Tuning a nanobody against Salmonella enterica exodeoxyribonuclease VIII

Target sequence: MDTEKTKSLDTGTAFHCRVLEPEEFSKRFIIAPEFNRRTSAGKEEEKTFLEECARTGITVLTAEEGRKIEFMYQSVMALTECIAGEVDQ

Starting nanobody, numbered sequentially along the chain: QVQLQESGGGLVQAGGSLRLSCAASERLSSFNSMGWYRQAPGKEREFVATIYWLGFTIYADSVKGRFTISRDNAKNTVYLQMNSLKPEDTAVYYCAANTVSGDNYGLYWGQGTQVTVSS

Folding the sequences together gives this model.
């Protein structure tokens, strides 16, 4: 059983889901904003966000993870466009 | 530059309702989240409600069950429906948007709209 780096697998799973099953991605994953922990409003918003995510069972991706997934998604979409054009040749 | 414009504030009696609107200068799909915050004189700005691009919503405990955040993508507008208003809801309400991509990275704020709830 391969259980090393469960965090890394979750990111890869999120990326594949984003690309192949975008409707399912929106049910399983959410990208957290960078909350302002220096303010009471930011602290309350973060707490409420995490509590609701725990209640609903949705997997939280950090803002950094979200940016990485979007970058990889854009790269795949660009490559797919290029391959589709070549197939017509 | 993202621009946000709030509207719909005003004076209302306790128990009444009001709907705030926040029109964005860009498509709502450009934002990771949009939300409402409020500030009464002499108090810190307070979180009210946020809607995330994929439809996930959260509310401050003080407004849960009374306020509803929603959006209309065709109009580039986010709404805050405020029901069962109390004098304690009196504040300037600010719309905010968070983007995590492109040249518009950051947290953006509107100018605010006044809501006054009389007893």
């Amino acid at each position: 059983m391969d259980t090393e780096k469960t965090k890394s697998l979750d990111t890869g799973t999120a990326f594949h889901c984003r690309v192949l099953e975008p409707e399912e991605f929106s049910k399983r994953f959410i990208i957290a904003p960078e909350f302002n922990r220096r303010t009471s409003a930011g602290k309350e918003e973060e707490k409420t966000f995490l509590e609701e995510c725990a209640r609903t069972g949705i997997t939280v991706l950090t803002a950094e993870e979200g940016r990485k997934i979007e970058f990889m998604y854009q790269s795949v979409m660009a490559l797919t466009e290029c391959i589709a054009g070549e197939v017509d040749q | 530059q993202v621009q946000l414009q709030e509207s719909g504030g005003g004076l209302v009696q306790a128990g009444g309702s009001l709907r705030l609107s926040c029109a964005a200068s860009e498509r709502l799909s450009s934002f990771n989240s949009m939300g409402w915050y409020r500030q009464a004189p002499g108090k810190e700005r307070e979180f009210v409600a946020t809607i995330y691009w994929l439809g996930f919503t959260i509310y401050a405990d003080s407004v849960k069950g009374r306020f509803t955040i929603s959006r209309d993508n065709a109009k580039n507008t986010v709404y805050l429906q405020m029901n069962s208003l109390k004098p304690e809801d009196t504040a300037v309400y600010y719309c905010a948007a968070n983007t995590v991509s492109g040249d518009n990275y950051g947290l953006y704020w509107g100018q605010g709209t006044q809501v006054t709830v009389s007893s």

All the structures and binding outcomes here are computed predictions, and none has been measured.

1. Note re F56M/Y105S: predicted affinity improves, making this the running best. In CDR2, Met56 covers the same target residues as phenylalanine did (Ile30, Phe49, Glu52, Cys53), while CDR3 position 105 gives up a hydrogen bond to target Glu34. Flexible methionine may fit that largely nonpolar patch better, though neither mutation is isolated.

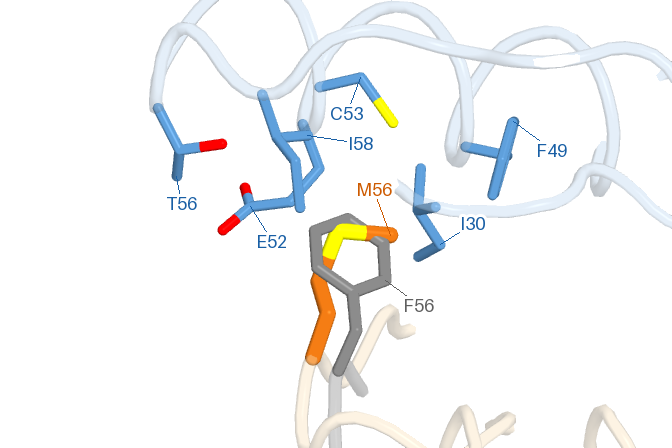
F56M beside target Ile30, Phe49, Glu52 and Cys53, with the old side chain gray, the new orange and the target blue. The close-ups each come from a single predicted structure, whose polar contacts are dashed; the text goes by what most predictions agree on, which may be fewer bonds.

2. With L54N, predicted binding improves, and the mutation carries forward. Leucine at this CDR2 position simply rests against target Ser26. Asparagine keeps that contact, hydrogen-bonds to the Ser26 backbone and reaches target Ile30, while binder Trp53 settles onto Ser26. An amide probably suits this spot because it can pair with exposed backbone.

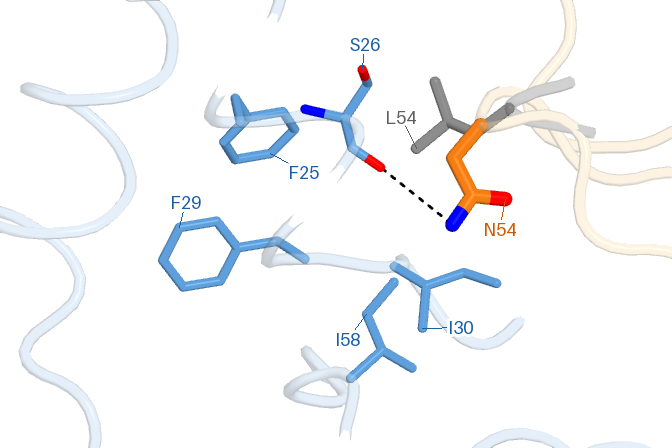
L54N beside target Phe25, Ser26 and Ile30.

3. In terms of predicted binding, W53Y/S105G is on par with the running best, which stays. Trp53 in CDR2 lies against target Arg18, Phe25 and Ser26, whereas tyrosine keeps only Ser26. Gly105 drops a glancing contact with target Arg67, and binder Asn54 leaves target Ile30, all at little apparent cost.

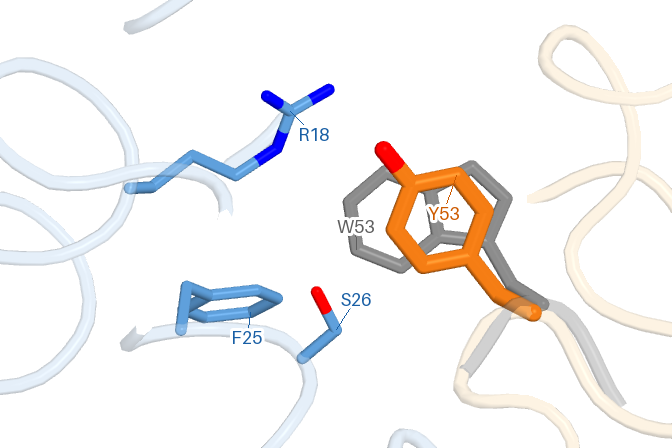
W53Y beside target Arg18, Phe25 and Ser26.

4. What happens with N32I/Y52F/M56G/S105Y is that predicted binding falls sharply. The variant cannot be placed reliably on the target, so only the old contacts offer clues. It removes the groups with which Asn32 (CDR1) bonds to the target's Ile31 backbone and Tyr52 (CDR2) to target Glu45, plus the whole Met56 side chain. Any of these could matter.

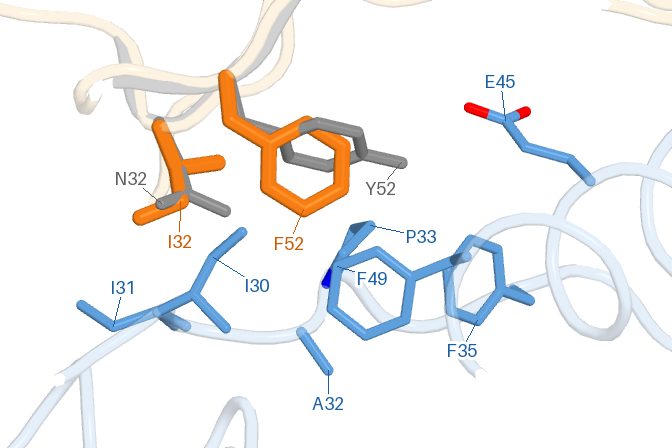
Y52F and N32I, laid onto the earlier design's pose, beside target Ile31, Pro33, Glu45 and Phe49.

5. Should Y59L/V100E be made, recognition of the target is expected to deteriorate. CDR2 position 59 grazes target Thr48 either way, but Val100 in CDR3 sits against target Ile31, and glutamate finds no lasting partner. Trading a hydrophobic contact for a charge is the likelier cause.

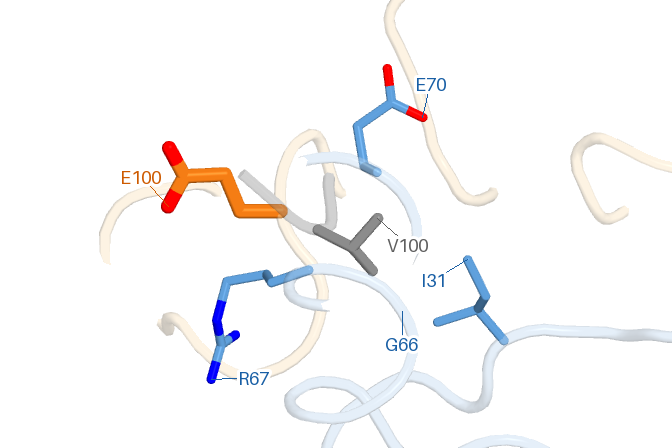
V100E beside target Ile31, Gly66, Arg67 and Glu70.

6. Note re N32G/Y52L/W53S/M56R: predicted affinity weakens greatly, and no dependable binding arrangement emerges. The binder loses the Asn32 amide and two CDR2 aromatics, and gains a charge where Met56 met target Ile30 and Phe49. The blame cannot be divided among them.

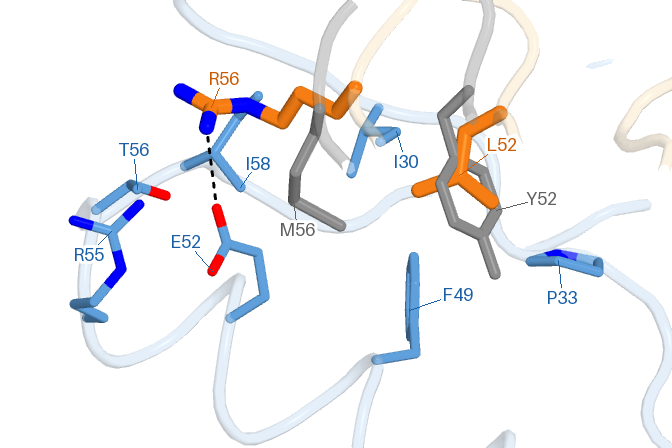
Y52L and M56R beside target Ile30, Pro33, Phe49 and Glu52.

7. With I58M/S101I, modelled binding holds steady, and neither mutation is kept. Ile101 in CDR3 gains target Glu70 and Phe71. In CDR2, however, Met58 loses target Thr48, Asn54 loses target Ile30, and Met56 swaps target Phe49 and Cys53 for the target's own Ile58. The gains and losses may cancel.

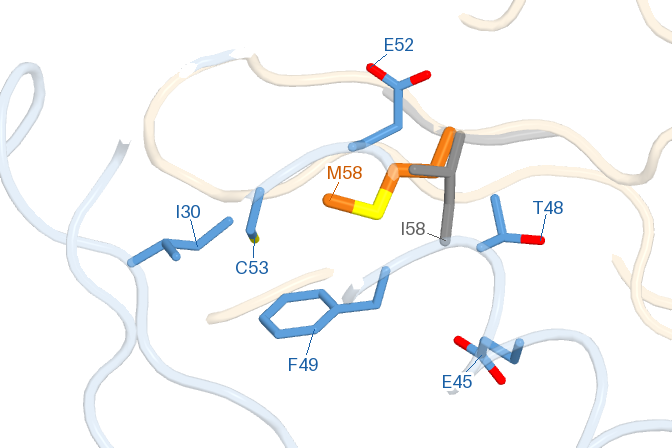
I58M beside target Thr48, Phe49 and Glu52.

8. For predicted binding, W53S alone leaves the binder level with the running best, so tryptophan stays. Serine gives up the ring's contacts with target Arg18, Phe25 and Ser26, which suggests they contribute little and that W53S alone does not explain variant 6.

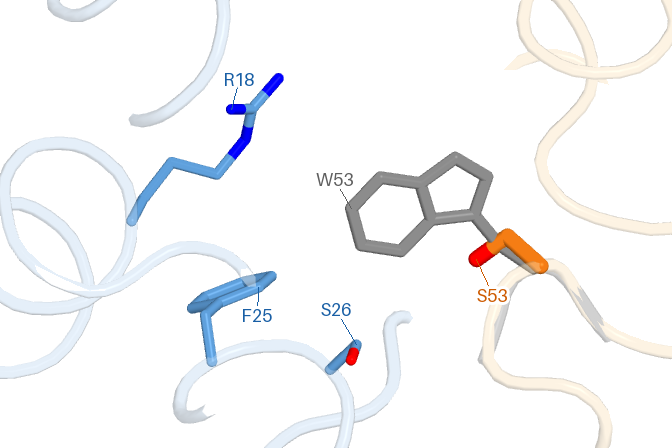
W53S beside target Arg18, Phe25 and Ser26.

9. What happens with F31I/N98S/G102P/L107R is that predicted binding goes up, and all four carry forward. In CDR3, Gly102 only brushed target Arg67, but proline lies against Glu70, Phe71 and Gln74 on that helix. Arg107 forms a salt bridge with target Glu45, where leucine had no stable contact. Binder Val100 also gains target Ala63, and binder Ser105 bonds to Arg67. Binder positions 31 and 98 make little or no contact, so the proline and arginine are the likely, unproven, contributors.

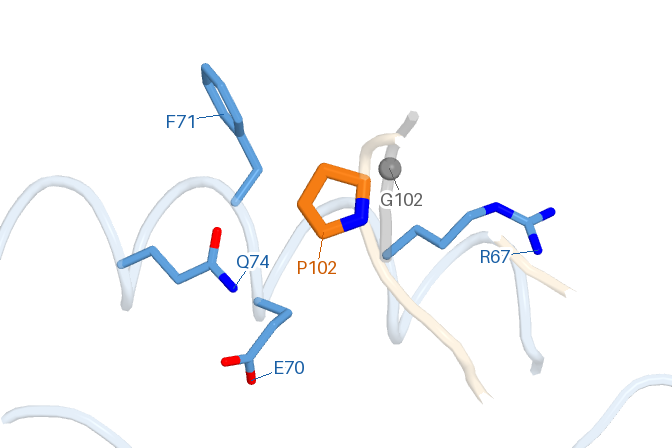
G102P beside target Arg67, Glu70, Phe71 and Gln74.

10. Should I58T be made, recognition is predicted to continue unaltered, and isoleucine stays. The smaller threonine holds target Thr48 and Glu52 but loses Phe49. Binder Thr50 and Tyr52 stop hydrogen-bonding to target Glu45, perhaps offset by a new bond from the binder's Asp61 backbone to target Glu44.

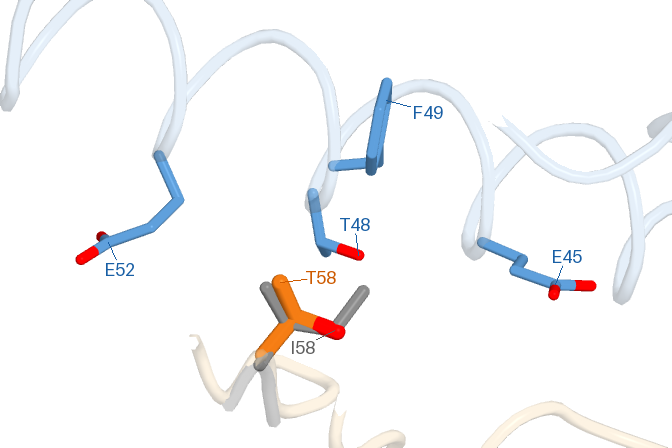
I58T beside target Glu45, Thr48, Phe49 and Glu52.

11. Note re M56R/S98E: computed affinity weakens severely. Arg56 abandons target Ile30, Phe49, Glu52 and Cys53 for target Thr56 and Ile58, while Glu98 in CDR3 gains packing against target Pro33 and a bond to the Glu34 backbone. Vacating the nonpolar patch plausibly outweighs the new hydrogen bonds, although an added acid near this acidic surface may also hurt.

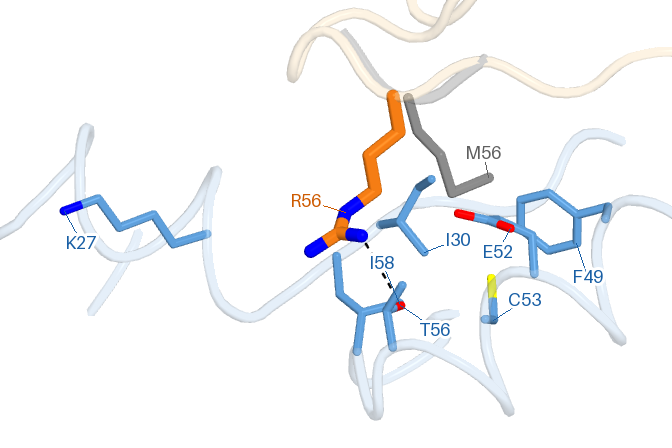
M56R beside target Ile30, Phe49, Thr56 and Ile58.

12. With S33D/Y52F/S98D/R107Y, predicted binding weakens. Three mutations converge on target Glu45: Asp33 in CDR1 brings a like charge close, Phe52 keeps its packing but lacks the bonding hydroxyl, and Tyr107 forfeits the salt bridge. Asp98 makes only marginal contact. Poorer accommodation of that glutamate is a reasonable reading.

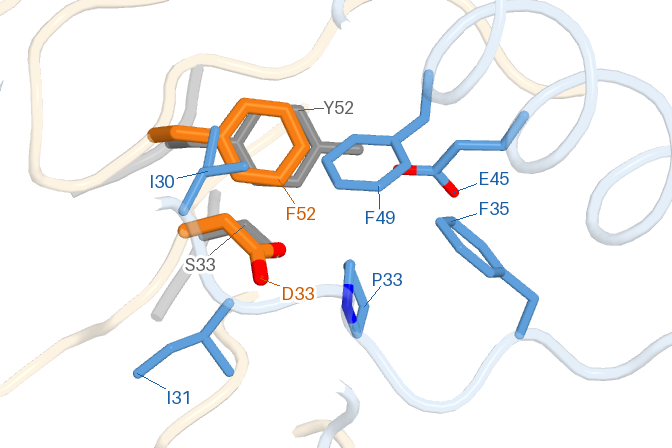
Y52F and S33D beside target Pro33, Glu45 and Phe49.

13. In terms of modelled binding, N32H/S101G is inferior to the running best. His32 touches target Ile31 but loses asparagine's hydrogen bond to its backbone. Binder position 101 skims target Arg67 as before, though neighboring Pro102 loses target Glu70. The missing bond or a looser CDR3 could be responsible.

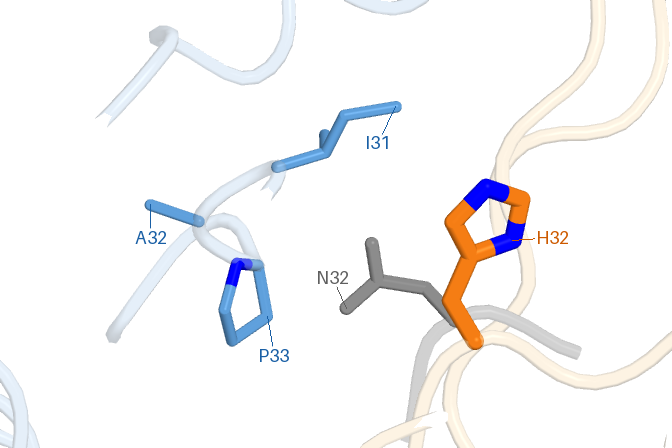
N32H beside target Ile31, Ala32 and Pro33.

14. What happens with I58T/S105R is that predicted binding stays put, as does the running best. Thr58 again loses target Phe49. Arg105 replaces serine's hydrogen bond to target Arg67 with packing against it, and that contact may make up for bringing two positive charges together.

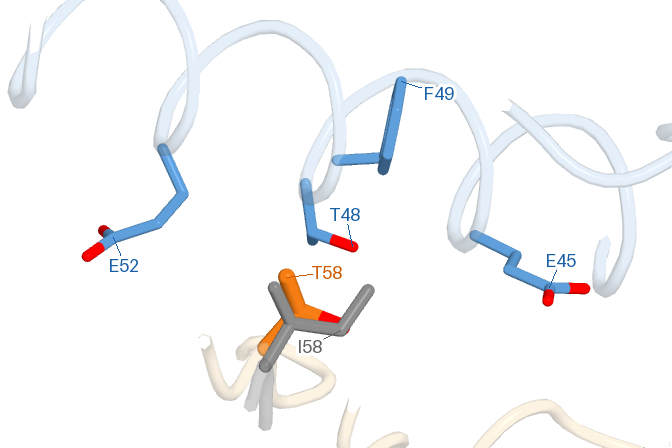
I58T beside target Thr48, Phe49 and Glu52.

15. Should T57K be made, recognition is expected to remain much the same, and the mutation is not kept. Either side chain at this CDR2 position hardly reaches target Glu52, so lysine's charge yields no salt bridge.

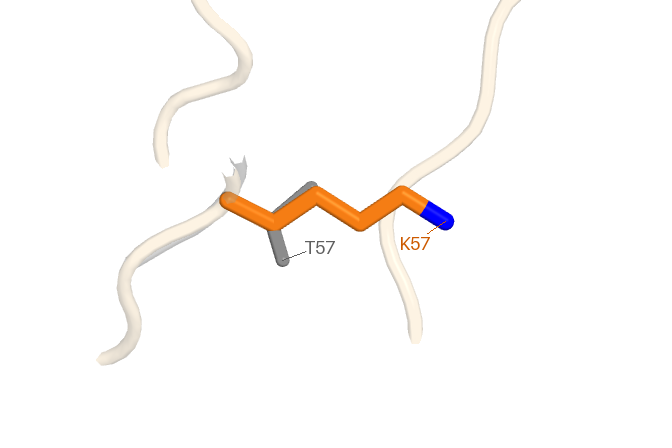
T57K, with no target residue near enough to draw.

16. Note re N32Y/T57K: predicted affinity drops steeply. Since T57K alone is neutral, N32Y is the probable cause. Tyr32 still bonds to the target's Ile31 backbone and adds packing against Ile31 and Pro33, so its own contacts do not explain the drop. Its bulk may disturb CDR3, where Val100 loses target Ala63 and Pro102 loses target Glu70.

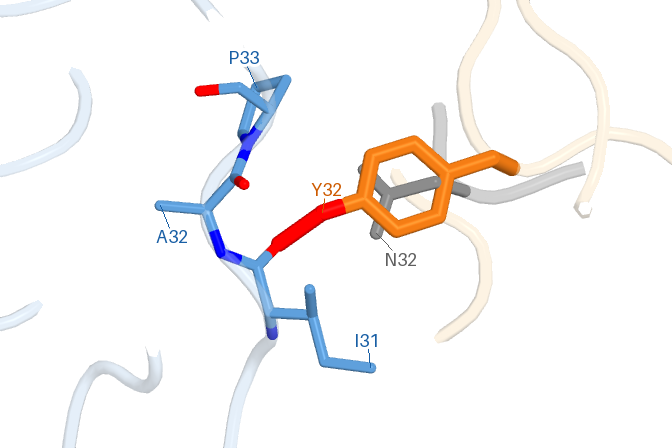
N32Y beside target Ile31, Ala32 and Pro33.

17. With V100P/R107K, computed binding weakens. Lys107 preserves the salt bridge to target Glu45, but Pro100 trades target Ile31, Ala63 and Gly66 for Glu70. Binder Pro102 loses that glutamate, and binder Ser105 loses its bond to target Arg67, pointing toward the new proline as the trouble.

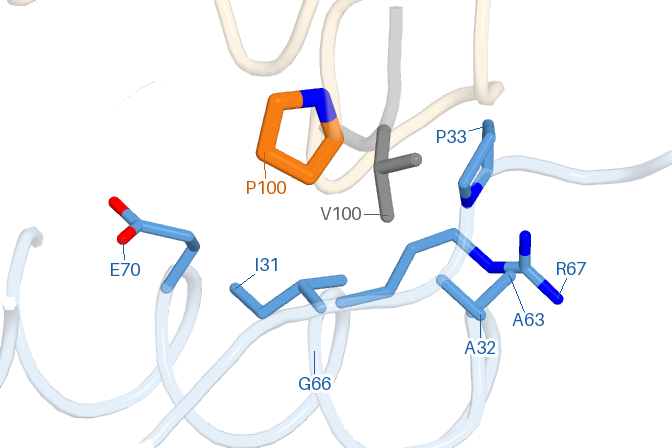
V100P beside target Ile31, Ala63, Gly66 and Glu70.

18. For predicted binding, R27L/S33R/I58T/S105Y puts the binder below the running best. Arg33 gains a salt bridge to target Glu45 and a bond to the Glu34 backbone, yet binder Asn32 and Tyr52 lose their hydrogen bonds, and Met56 leaves target Ile30. Binder Tyr105 replaces the bond to target Arg67 with packing, Thr58 loses target Phe49, and CDR1 position 27 stays out of contact. Arginine may crowd its neighbors, though it is not tested alone.

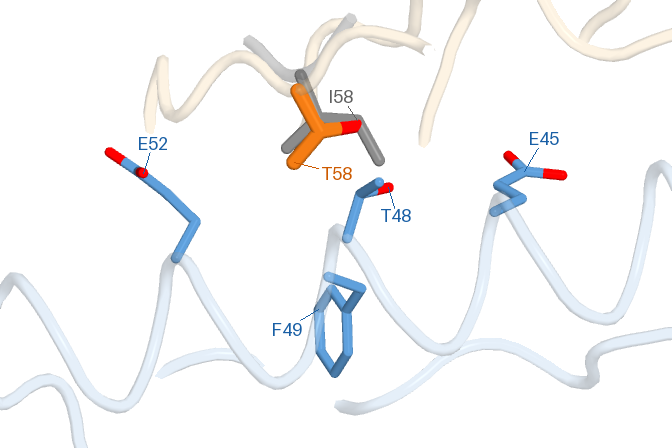
I58T beside target Glu45, Thr48, Phe49 and Glu52.

19. What happens with V100P alone is that predicted binding goes down. Proline again exchanges target Ile31, Ala63 and Gly66 for Glu70, while binder Phe47 loses target Thr48 and Tyr52 its bond to target Glu45. This mutation could thus account for variant 17, probably through lost valine packing or a constrained loop.

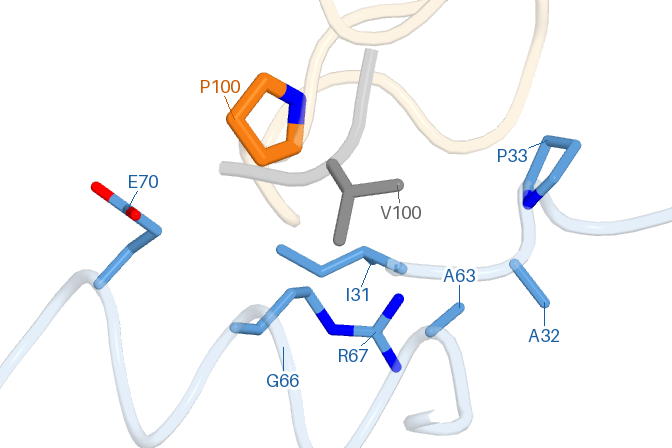
V100P beside target Ile31, Ala63, Gly66 and Glu70.

The overall best is variant 9, which carries F31I/L54N/F56M/N98S/G102P/Y105S/L107R and is predicted to bind far better than the starting nanobody: QVQLQESGGGLVQAGGSLRLSCAASERLSSINSMGWYRQAPGKEREFVATIYWNGMTIYADSVKGRFTISRDNAKNTVYLQMNSLKPEDTAVYYCAASTVSPDNSGRYWGQGTQVTVSS

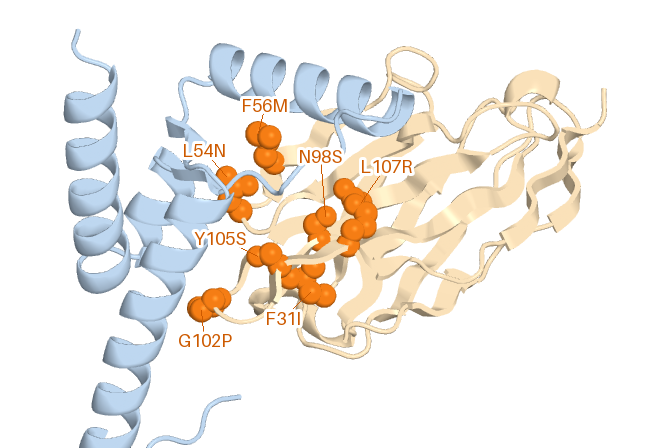
The final complex, with the target pale blue, the binder pale orange and the mutated side chains as orange spheres.

The predictions favor a binder that covers target Ile30 and Phe49 with uncharged packing residues, here Tyr52 and Met56, and meets exposed target backbone with compact amides, Asn32 and Asn54. Only L54N is shown to help on its own. In CDR3, they favor valine at 100 against target Ile31 and Ala63, and apparently proline at 102 against the helix bearing target Phe71. Target Glu45 seems best served by hydrogen-bond donors (binder Tyr37, Thr50 and Tyr52) and a positive charge at 107, although not every one of those bonds is essential.

Binder positions 53, 57, 58 and 105 tolerate some change. The predictions argue against bulky rings at 32 and proline at 100 and, less certainly because the mutations come in groups, against glycine or arginine at 56, glutamate at 100, charged residues at 33 and acids at 98. New contacts tend not to pay when they displace those already carrying the interface.